# Tuning a minibinder against a bacterial GNAT family N-acetyltransferase

The target is a bacterial GNAT family N-acetyltransferase.

Target sequence: MDDVFAPLIDATWRSVFSGQRMLQDDPLLQLACSDDFDEGEDGMLLQPVVGPARALLRPALAARLQLHAQPHWTLPQLQLRLQQLGQRTHGADRVFYFPAAELAALAERPAPPYIRRLDPADAAAFNGFQASASEEDLDAAWVELDHWQVFGAFDGERLVAAGSMYPWSLDPALADMGVLTLPEARGRGHARQLVRAMAVSAQTAGLQPQYRCQLDNTASIITAERSGLRAFADWDTVLAVD

Starting binder sequence: MSEREAFRRDMRRIAHEAYKRGIRSLPKLARSVDWEDLERRYPRVFEDLDFIEDLLDRLERRMR

Backbone model:
């Protein structure tokens, strides 16, 4: 028994990986087909920390993989066949959530006074923050003042770190987030405190906070883990072939 | 600001506005972009298509 995450999280990922036709359903892999992909996508792959791997493929891709050639597949075998066909993927994101007990415990601990919610009246401070960040960092973090909820870490009157939440594209019951700390303010726990403040606020609104990063983003993984987030799965998208 | 940094800023703004309109995929994002205008304004950026492709992949990840 594992009650680490809220039941909504597993239910959402099962729903996201639902298809019209199940091809394999065993302890190693749950594999289905679906036509419901957006333009440019031919499939998705999921490797949870706990439980079976999942794959959802367009029927045309399933045919190209010749899935009928053997009775059972593993996710590594599918990945090898994708590579052999020259079918590209985005590269996996690691997806993190707070365990249900940890999220509840966070609500009992107030954020430090220098962490607070932002609103449009904070535009001057936020513009200064963005002007101090590199464009590469802004692209990666995607922190915007007009997102659903926005939080800032202040050093005096200066905004030195910020985070924002927005509904996840595949299910708005989960709130995706971005966080960015200016280089001179790093190493002081600002990202951790922002993630925790955002998580409490999302929970109060009835949503589950979701943190995602690429697997090679060591700094982001460390931030997630030190915030109390736990890895749930690695999630990848199979790109359409022209 | 360098030509690459200005291009990143413009693309980030374009992607953010596309997201607000409900665009969630790279092909749809790419169709919303005036590529001729961007190439005219940032010709040296278009000498490195890998840079542009990497930027578009990063933006799409956040949109998904």

Nothing here has been measured at the bench: the structures and all effects on binding are computed predictions.

## Helix 5 and the aromatic patch

The first swap is E60V, in the binder's helix 5, and its predicted effect on binding is strongly favorable. The glutamate hydrogen-bonds to the target's H90 but also sits near the target's E41, acid against acid. Valine only grazes H90, so the gain probably comes from relieving that repulsion. Elsewhere, the binder's S25 and R64 gain hydrogen bonds, while its R12 loses a salt bridge to the target's D139. This variant becomes the baseline, the design on which further swaps are made and judged.

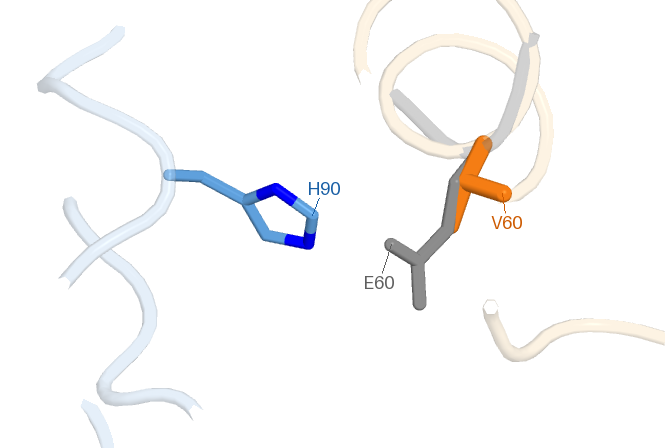
E60V beside the target's H90, with the old side chain in gray, the new one in orange and the target in blue. Throughout, dashed lines are the polar contacts of just the one model drawn; the text follows the consensus of the predictions, so the two can differ.

The Y19W variant, altered in helix 1, shows essentially unchanged predicted binding. Tyrosine rests against the target's W142, and the larger indole keeps that contact while reaching the target's H147 and Y166. The extra surface brings no clear benefit, for reasons the contacts don't reveal, and Y19 stays.

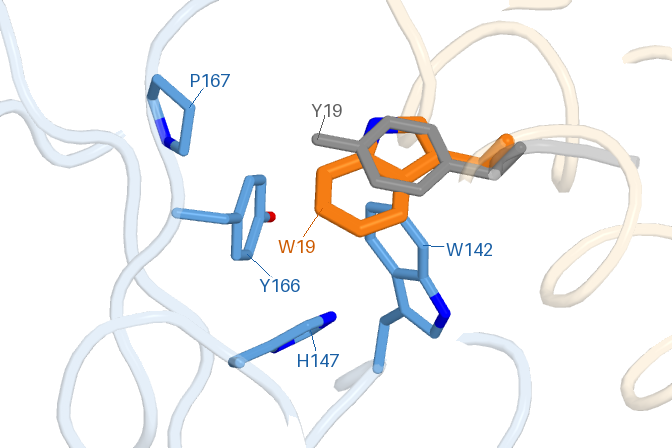
Y19W with the target's W142, H147, Y166 and P167.

With P27S in helix 2 and R58K in helix 5 installed, the design is expected to be an inferior binder. Proline lies against the target's E39 and G40, which serine hardly reaches. At position 58, lysine gives up arginine's salt bridge to the target's E136 and settles against D139 and A140. Either loss could be responsible, and neither swap is kept.

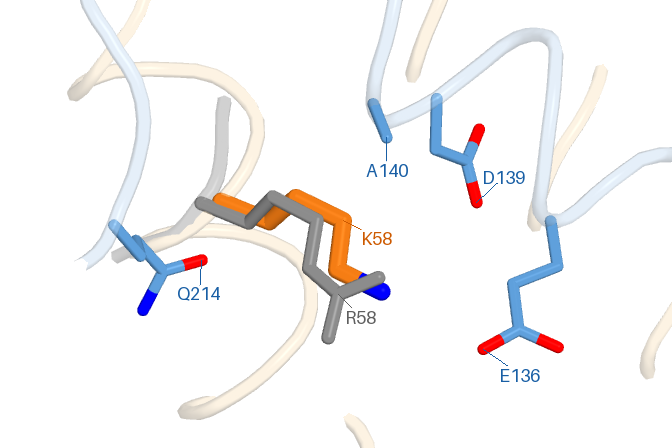
R58K with the target's E136, D139, A140 and Q214.

Once R58Q and L59Y are made in helix 5, the binder is predicted to grip the target more tightly than the baseline does. Glutamine also forfeits the bridge to the target's E136, though it stays against D139. Tyrosine leans on that same aspartate and hydrogen-bonds to it, where leucine only skimmed it. A hydroxyl suits a carboxylate better than an aliphatic side chain does, but the swaps arrive together, so the credit belongs to the pair. Both join E60V in the baseline.

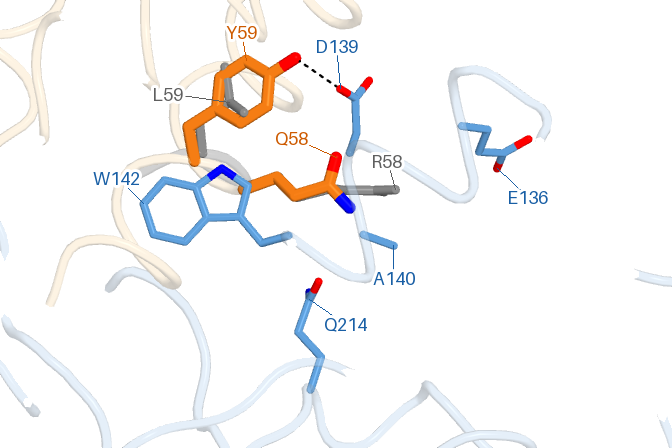
R58Q and L59Y with the target's E136, D139, A140, W142 and Q214.

## The acidic helix and the surrounding loops

The next variant combines R12A in helix 1 with R61E in helix 5, and its predicted engagement with the target fades sharply. In the baseline, R12 forms salt bridges with the target's E135 and D139. R61 pairs with the target's D93 and hydrogen-bonds to the backbone of H90, G91 and A92. The variant cannot be placed reliably on the target, so its contacts are unknown. Stripping one arginine and reversing the charge of another presumably suits this acidic surface badly, and both swaps are dropped.

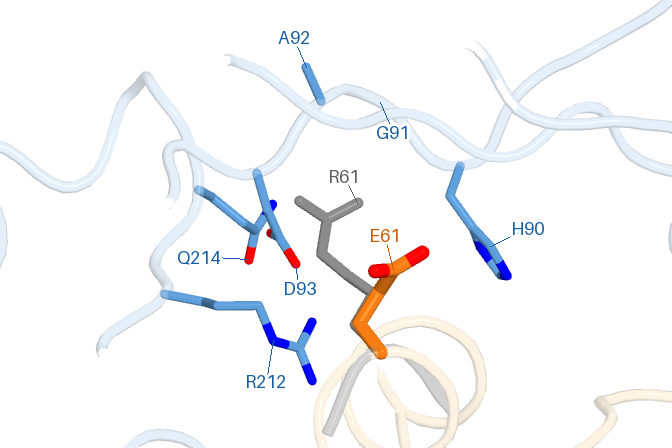
R61E, laid onto the baseline's pose, with the target's H90, G91, A92, D93, R212 and Q214.

For E5R in helix 1 together with Y59L, the computed verdict is strongly unfavorable. Arginine lies against the target's E135 much as glutamate did, without forming the salt bridge one might expect. Leucine still touches the target's D139 but cannot hydrogen-bond to it through its side chain. That loss is a plausible cause, though E5R may share the blame. The baseline stands.

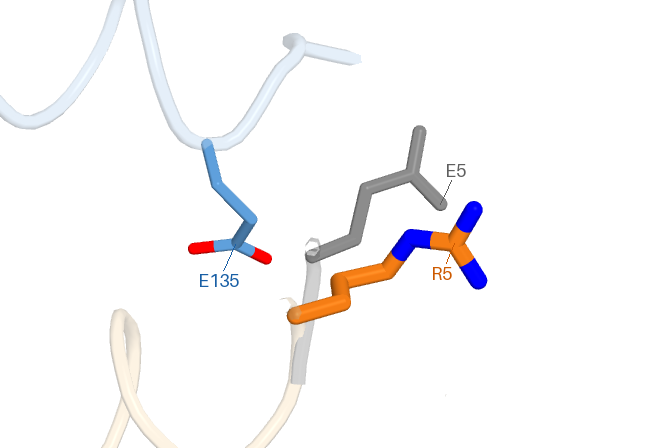
E5R beside the target's E135.

The variant carrying S25N, in the loop before helix 2, and D57L, in helix 5, shows about the same modelled binding. Serine hydrogen-bonds to the backbone of the target's E39; asparagine bonds to the neighboring D38 instead, and the binder's K28 loses its salt bridge there. Leucine trades a glancing contact with the target's H90 for a place against L239. These exchanges may simply balance, and neither swap is adopted.

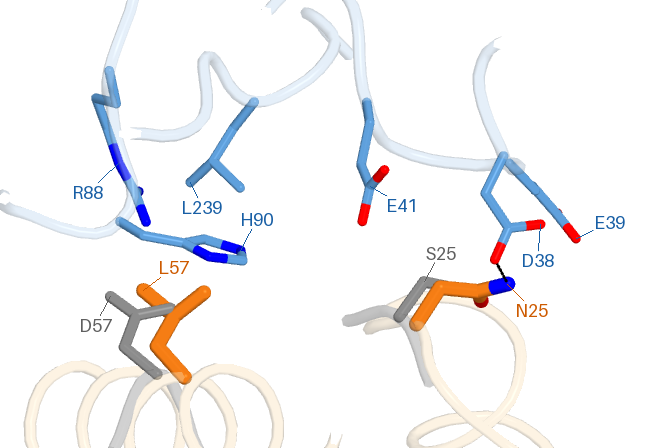
S25N and D57L with the target's D38, E39, E41, R88, H90 and L239.

With I23V in a loop and R44S in helix 4, the design is predicted to be an equivalent binder. Neither position makes lasting contact with the target before or after, which probably explains the indifference. The baseline keeps I23 and R44.

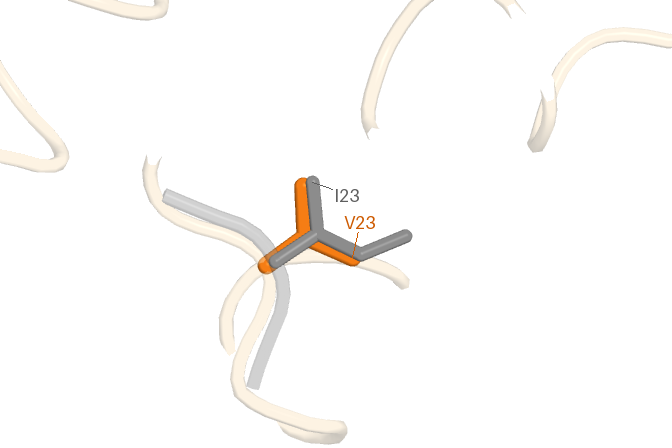
I23V, with no target residue near enough to be drawn.

Once R8H in helix 1 and S25H in the loop are made, the binder is expected to hold the target far more loosely than the baseline does. Histidine at position 8 reduces a salt bridge with the target's D139 to a hydrogen bond and no longer reaches E136. At position 25, the bond to the target's E39 backbone goes, as does the bridge from the binder's K28 to the target's D38. Charge pairing thus suffers in separate patches, and either could matter. Both swaps are discarded.

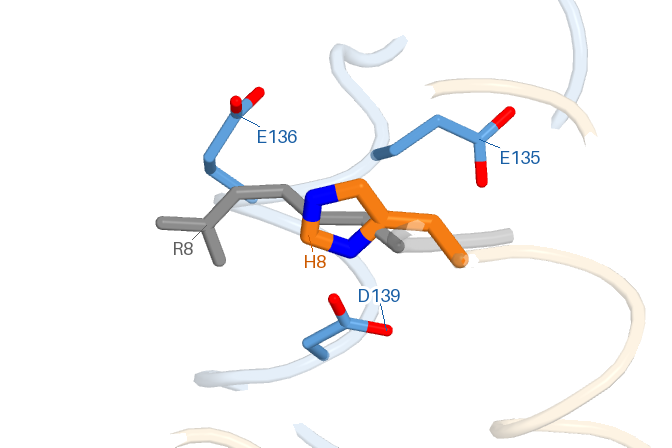
R8H with the target's E135, E136 and D139.

## The binder's C-terminal end and the target's acidic loop

With D57L on its own, modelled engagement likely remains steady. Leucine again finds the target's L239 in place of aspartate's faint contact with H90, while the binder's V60 slips off that histidine. This hydrophobic contact seems to add little overall, and D57 stays.

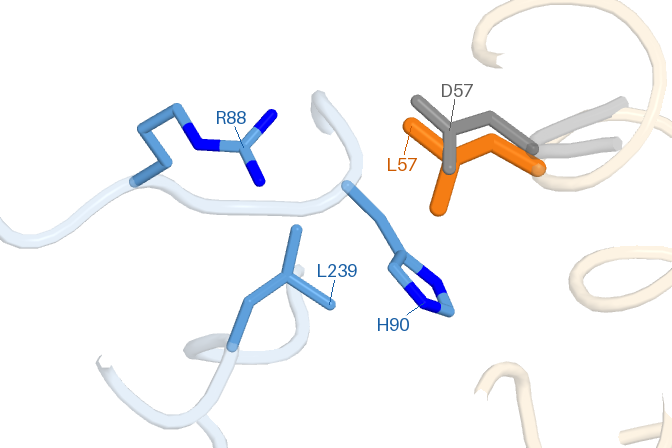
D57L with the target's R88, H90 and L239.

For R9H in helix 1 paired with R62K in helix 5, the predicted effect is neutral. Histidine replaces a salt bridge to the target's E135 with a hydrogen bond. Lysine holds on to the target's W142 and the A140 backbone, but loses arginine's hydrogen bonds to Y166 and to the backbone of A141 and M177. That is a surprising amount to shed at no clear cost; a new salt bridge from the binder's R13 to the target's E144 may compensate. The baseline is unchanged.

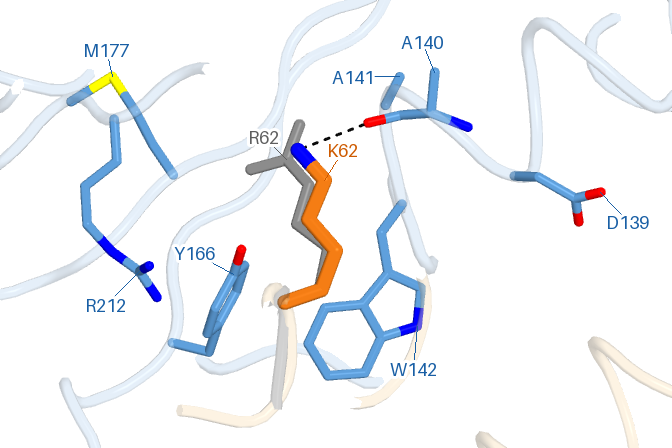
R62K with target residues including A140, A141, W142, Y166 and M177.

The variant with Y59R and, at the binder's very end, R64M shows poorer predicted binding. The new R59 forms a salt bridge with the target's D139, but the binder's R12 loses its own, as if the arginines compete. Methionine still lies against the target's E41, W235 and T237, yet lacks the salt bridge to E41 and the hydrogen bond to T237. Either change could account for the drop, and neither is kept.

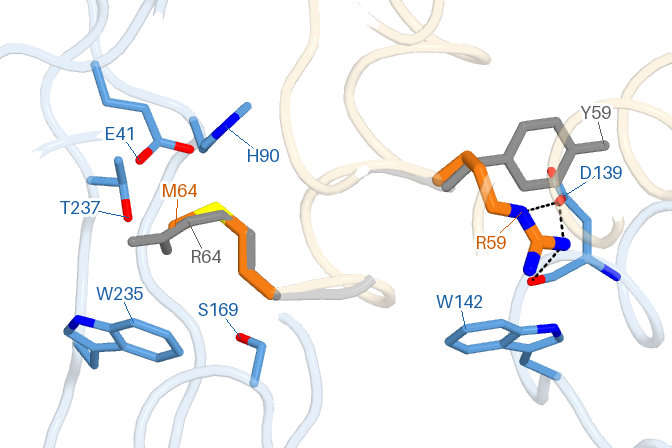
R64M and Y59R with target residues including E41, D139, W142, W235 and T237.

With S25E installed, the design is expected to prove a weaker binder. Where serine offered a hydrogen bond to the target's backbone, glutamate brings a negative charge up against the target's D38 and E39. The binder's K28 also loses its bridge to that aspartate. Repulsion is the natural reading, and S25 stays.

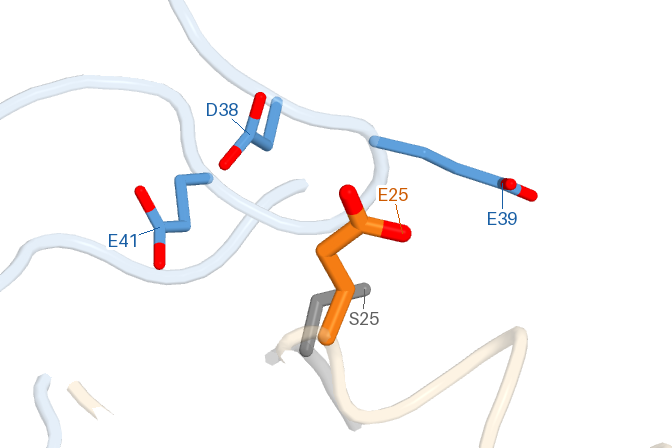
S25E with the target's D38, E39 and E41.

Once P27K is made in helix 2, the predicted grip is far looser than the baseline's. A lysine near an acidic loop looks attractive, but it merely touches the target's E39, forms no salt bridge, and loses proline's contact with G40. The binder's R12, R61 and M63 also shed contacts. The compact, rigid ring may both fit this loop and help position the binder. Proline is retained.

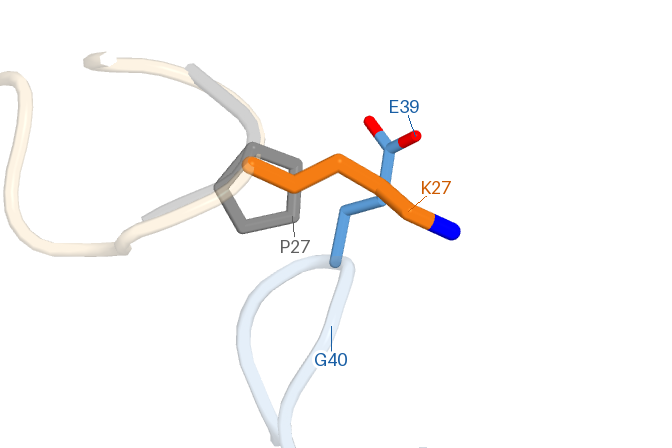
P27K with the target's E39 and G40.

## The chain ends and their neighboring helices

In the variant with M1K and R64T, one at each terminus, predicted engagement weakens. Lysine lets go of the target's E135, which methionine touched. Threonine keeps main-chain hydrogen bonds to the target's W168 and S169, but gives up the salt bridge to E41 and the contacts with W235 and T237. The losses at position 64 look more serious, although this pair cannot establish that. Neither swap goes forward.

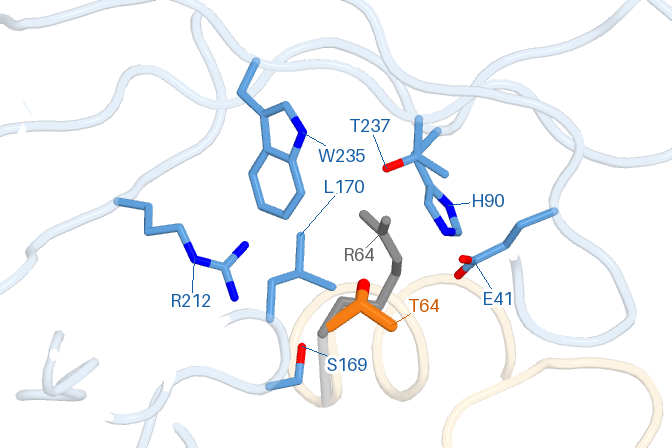
R64T with target residues including E41, S169, W235 and T237.

For Q58K with Y59L in helix 5, the computed call is strongly unfavorable. Lysine sits against the target's D139 as glutamine did, gaining no salt bridge, while leucine loses tyrosine's hydrogen bond and scarcely meets that aspartate. Every variant that removes Y59 has fared worse, which suggests the tyrosine matters, though each carries a second swap. Q58 and Y59 remain.

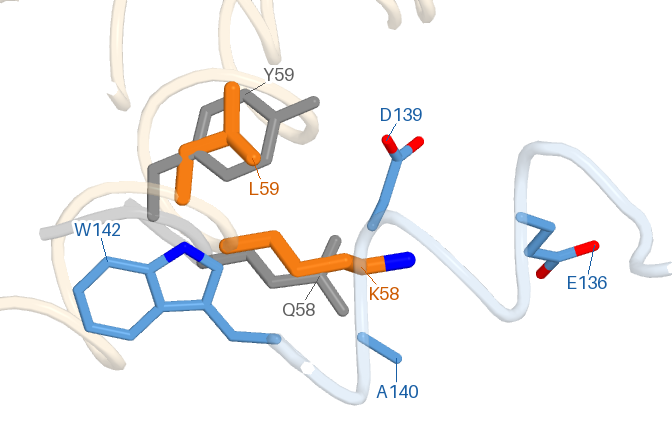
Q58K and Y59L with the target's E136, D139, A140 and W142.

The R64H variant shows weaker modelled binding. Histidine preserves the main-chain bonds to the target's W168 and S169, and hydrogen-bonds to E41 and T237. Missing are the salt bridge to E41 and the contact with the target's W235. As this swap stands alone, it is the clearest sign that arginine's charge, reach or both are useful here, and R64 stays.

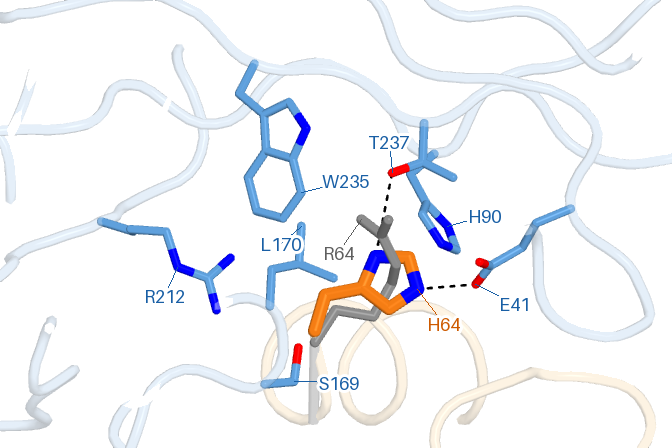
R64H with target residues including E41, S169, W235 and T237.

With R9E installed in helix 1, the design is predicted to be an inferior binder. The side chain still touches the target's E135, but a salt bridge has become a meeting of like charges, and the binder's M1, R12 and V60 lose contacts too. Since histidine was tolerated here alongside R62K, the added repulsion may matter more than the missing bridge. R9 is kept.

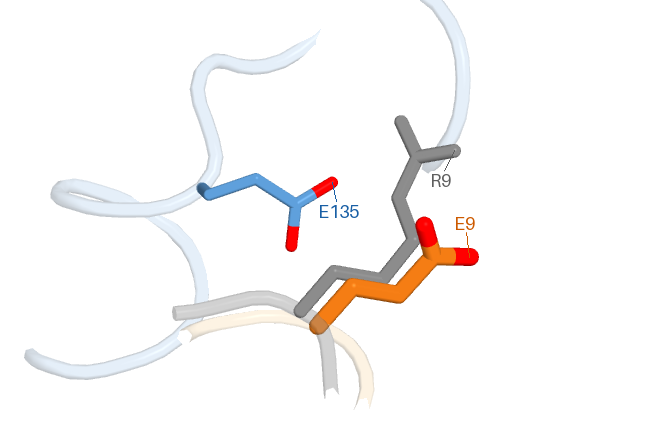
R9E beside the target's E135.

## The whole interface

The best design carries R58Q, L59Y and E60V, and is predicted to bind far better than the starting design, with a confidently modelled interface.

Final binder sequence: MSEREAFRRDMRRIAHEAYKRGIRSLPKLARSVDWEDLERRYPRVFEDLDFIEDLLDQYVRRMR

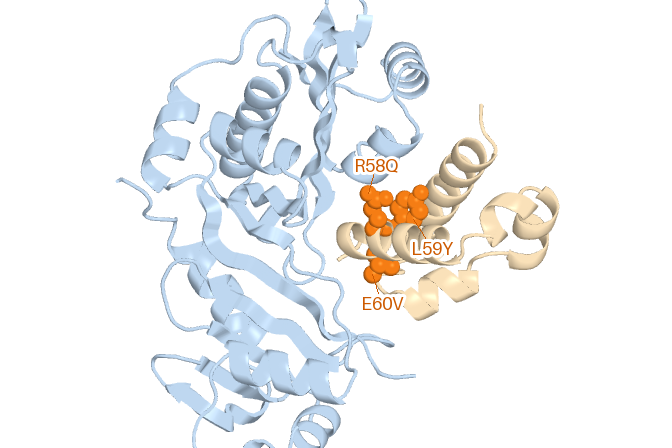
The final complex, with the target in pale blue, the binder in pale orange and the side chains that differ from the start as orange spheres.

This target presents a largely acidic surface, and the predictions favor meeting it with well-placed positive charges and hydrogen-bond donors. On the binder's helix 1, that means arginines at 8, 9 and 12 facing the target's E135 and D139. At the target's loop from D38 to G40, they favor proline at binder position 27 and a small, neutral, polar residue at 25, serine or asparagine.

On helix 5, the predictions favor glutamine and tyrosine together at 58 and 59, against the target's D139, and an uncharged valine at 60, the clearest single gain. The binder's R61, paired with the target's D93, looks worth preserving, though it was only changed along with R12. Position 64 does best with arginine, which reaches both E41 and W235 on the target. Binder positions 19, 23, 44, 57 and perhaps 62 appear more forgiving.

The main thing to avoid is an acid beside the target's acids, as with glutamate at binder positions 9, 25 or 60. Adding positive charge indiscriminately does not help either, as P27K shows, and extra hydrophobic contact at 19 or 57 brings no clear gain. The predictions favor charge where the side chain has the length and direction to pair with a partner.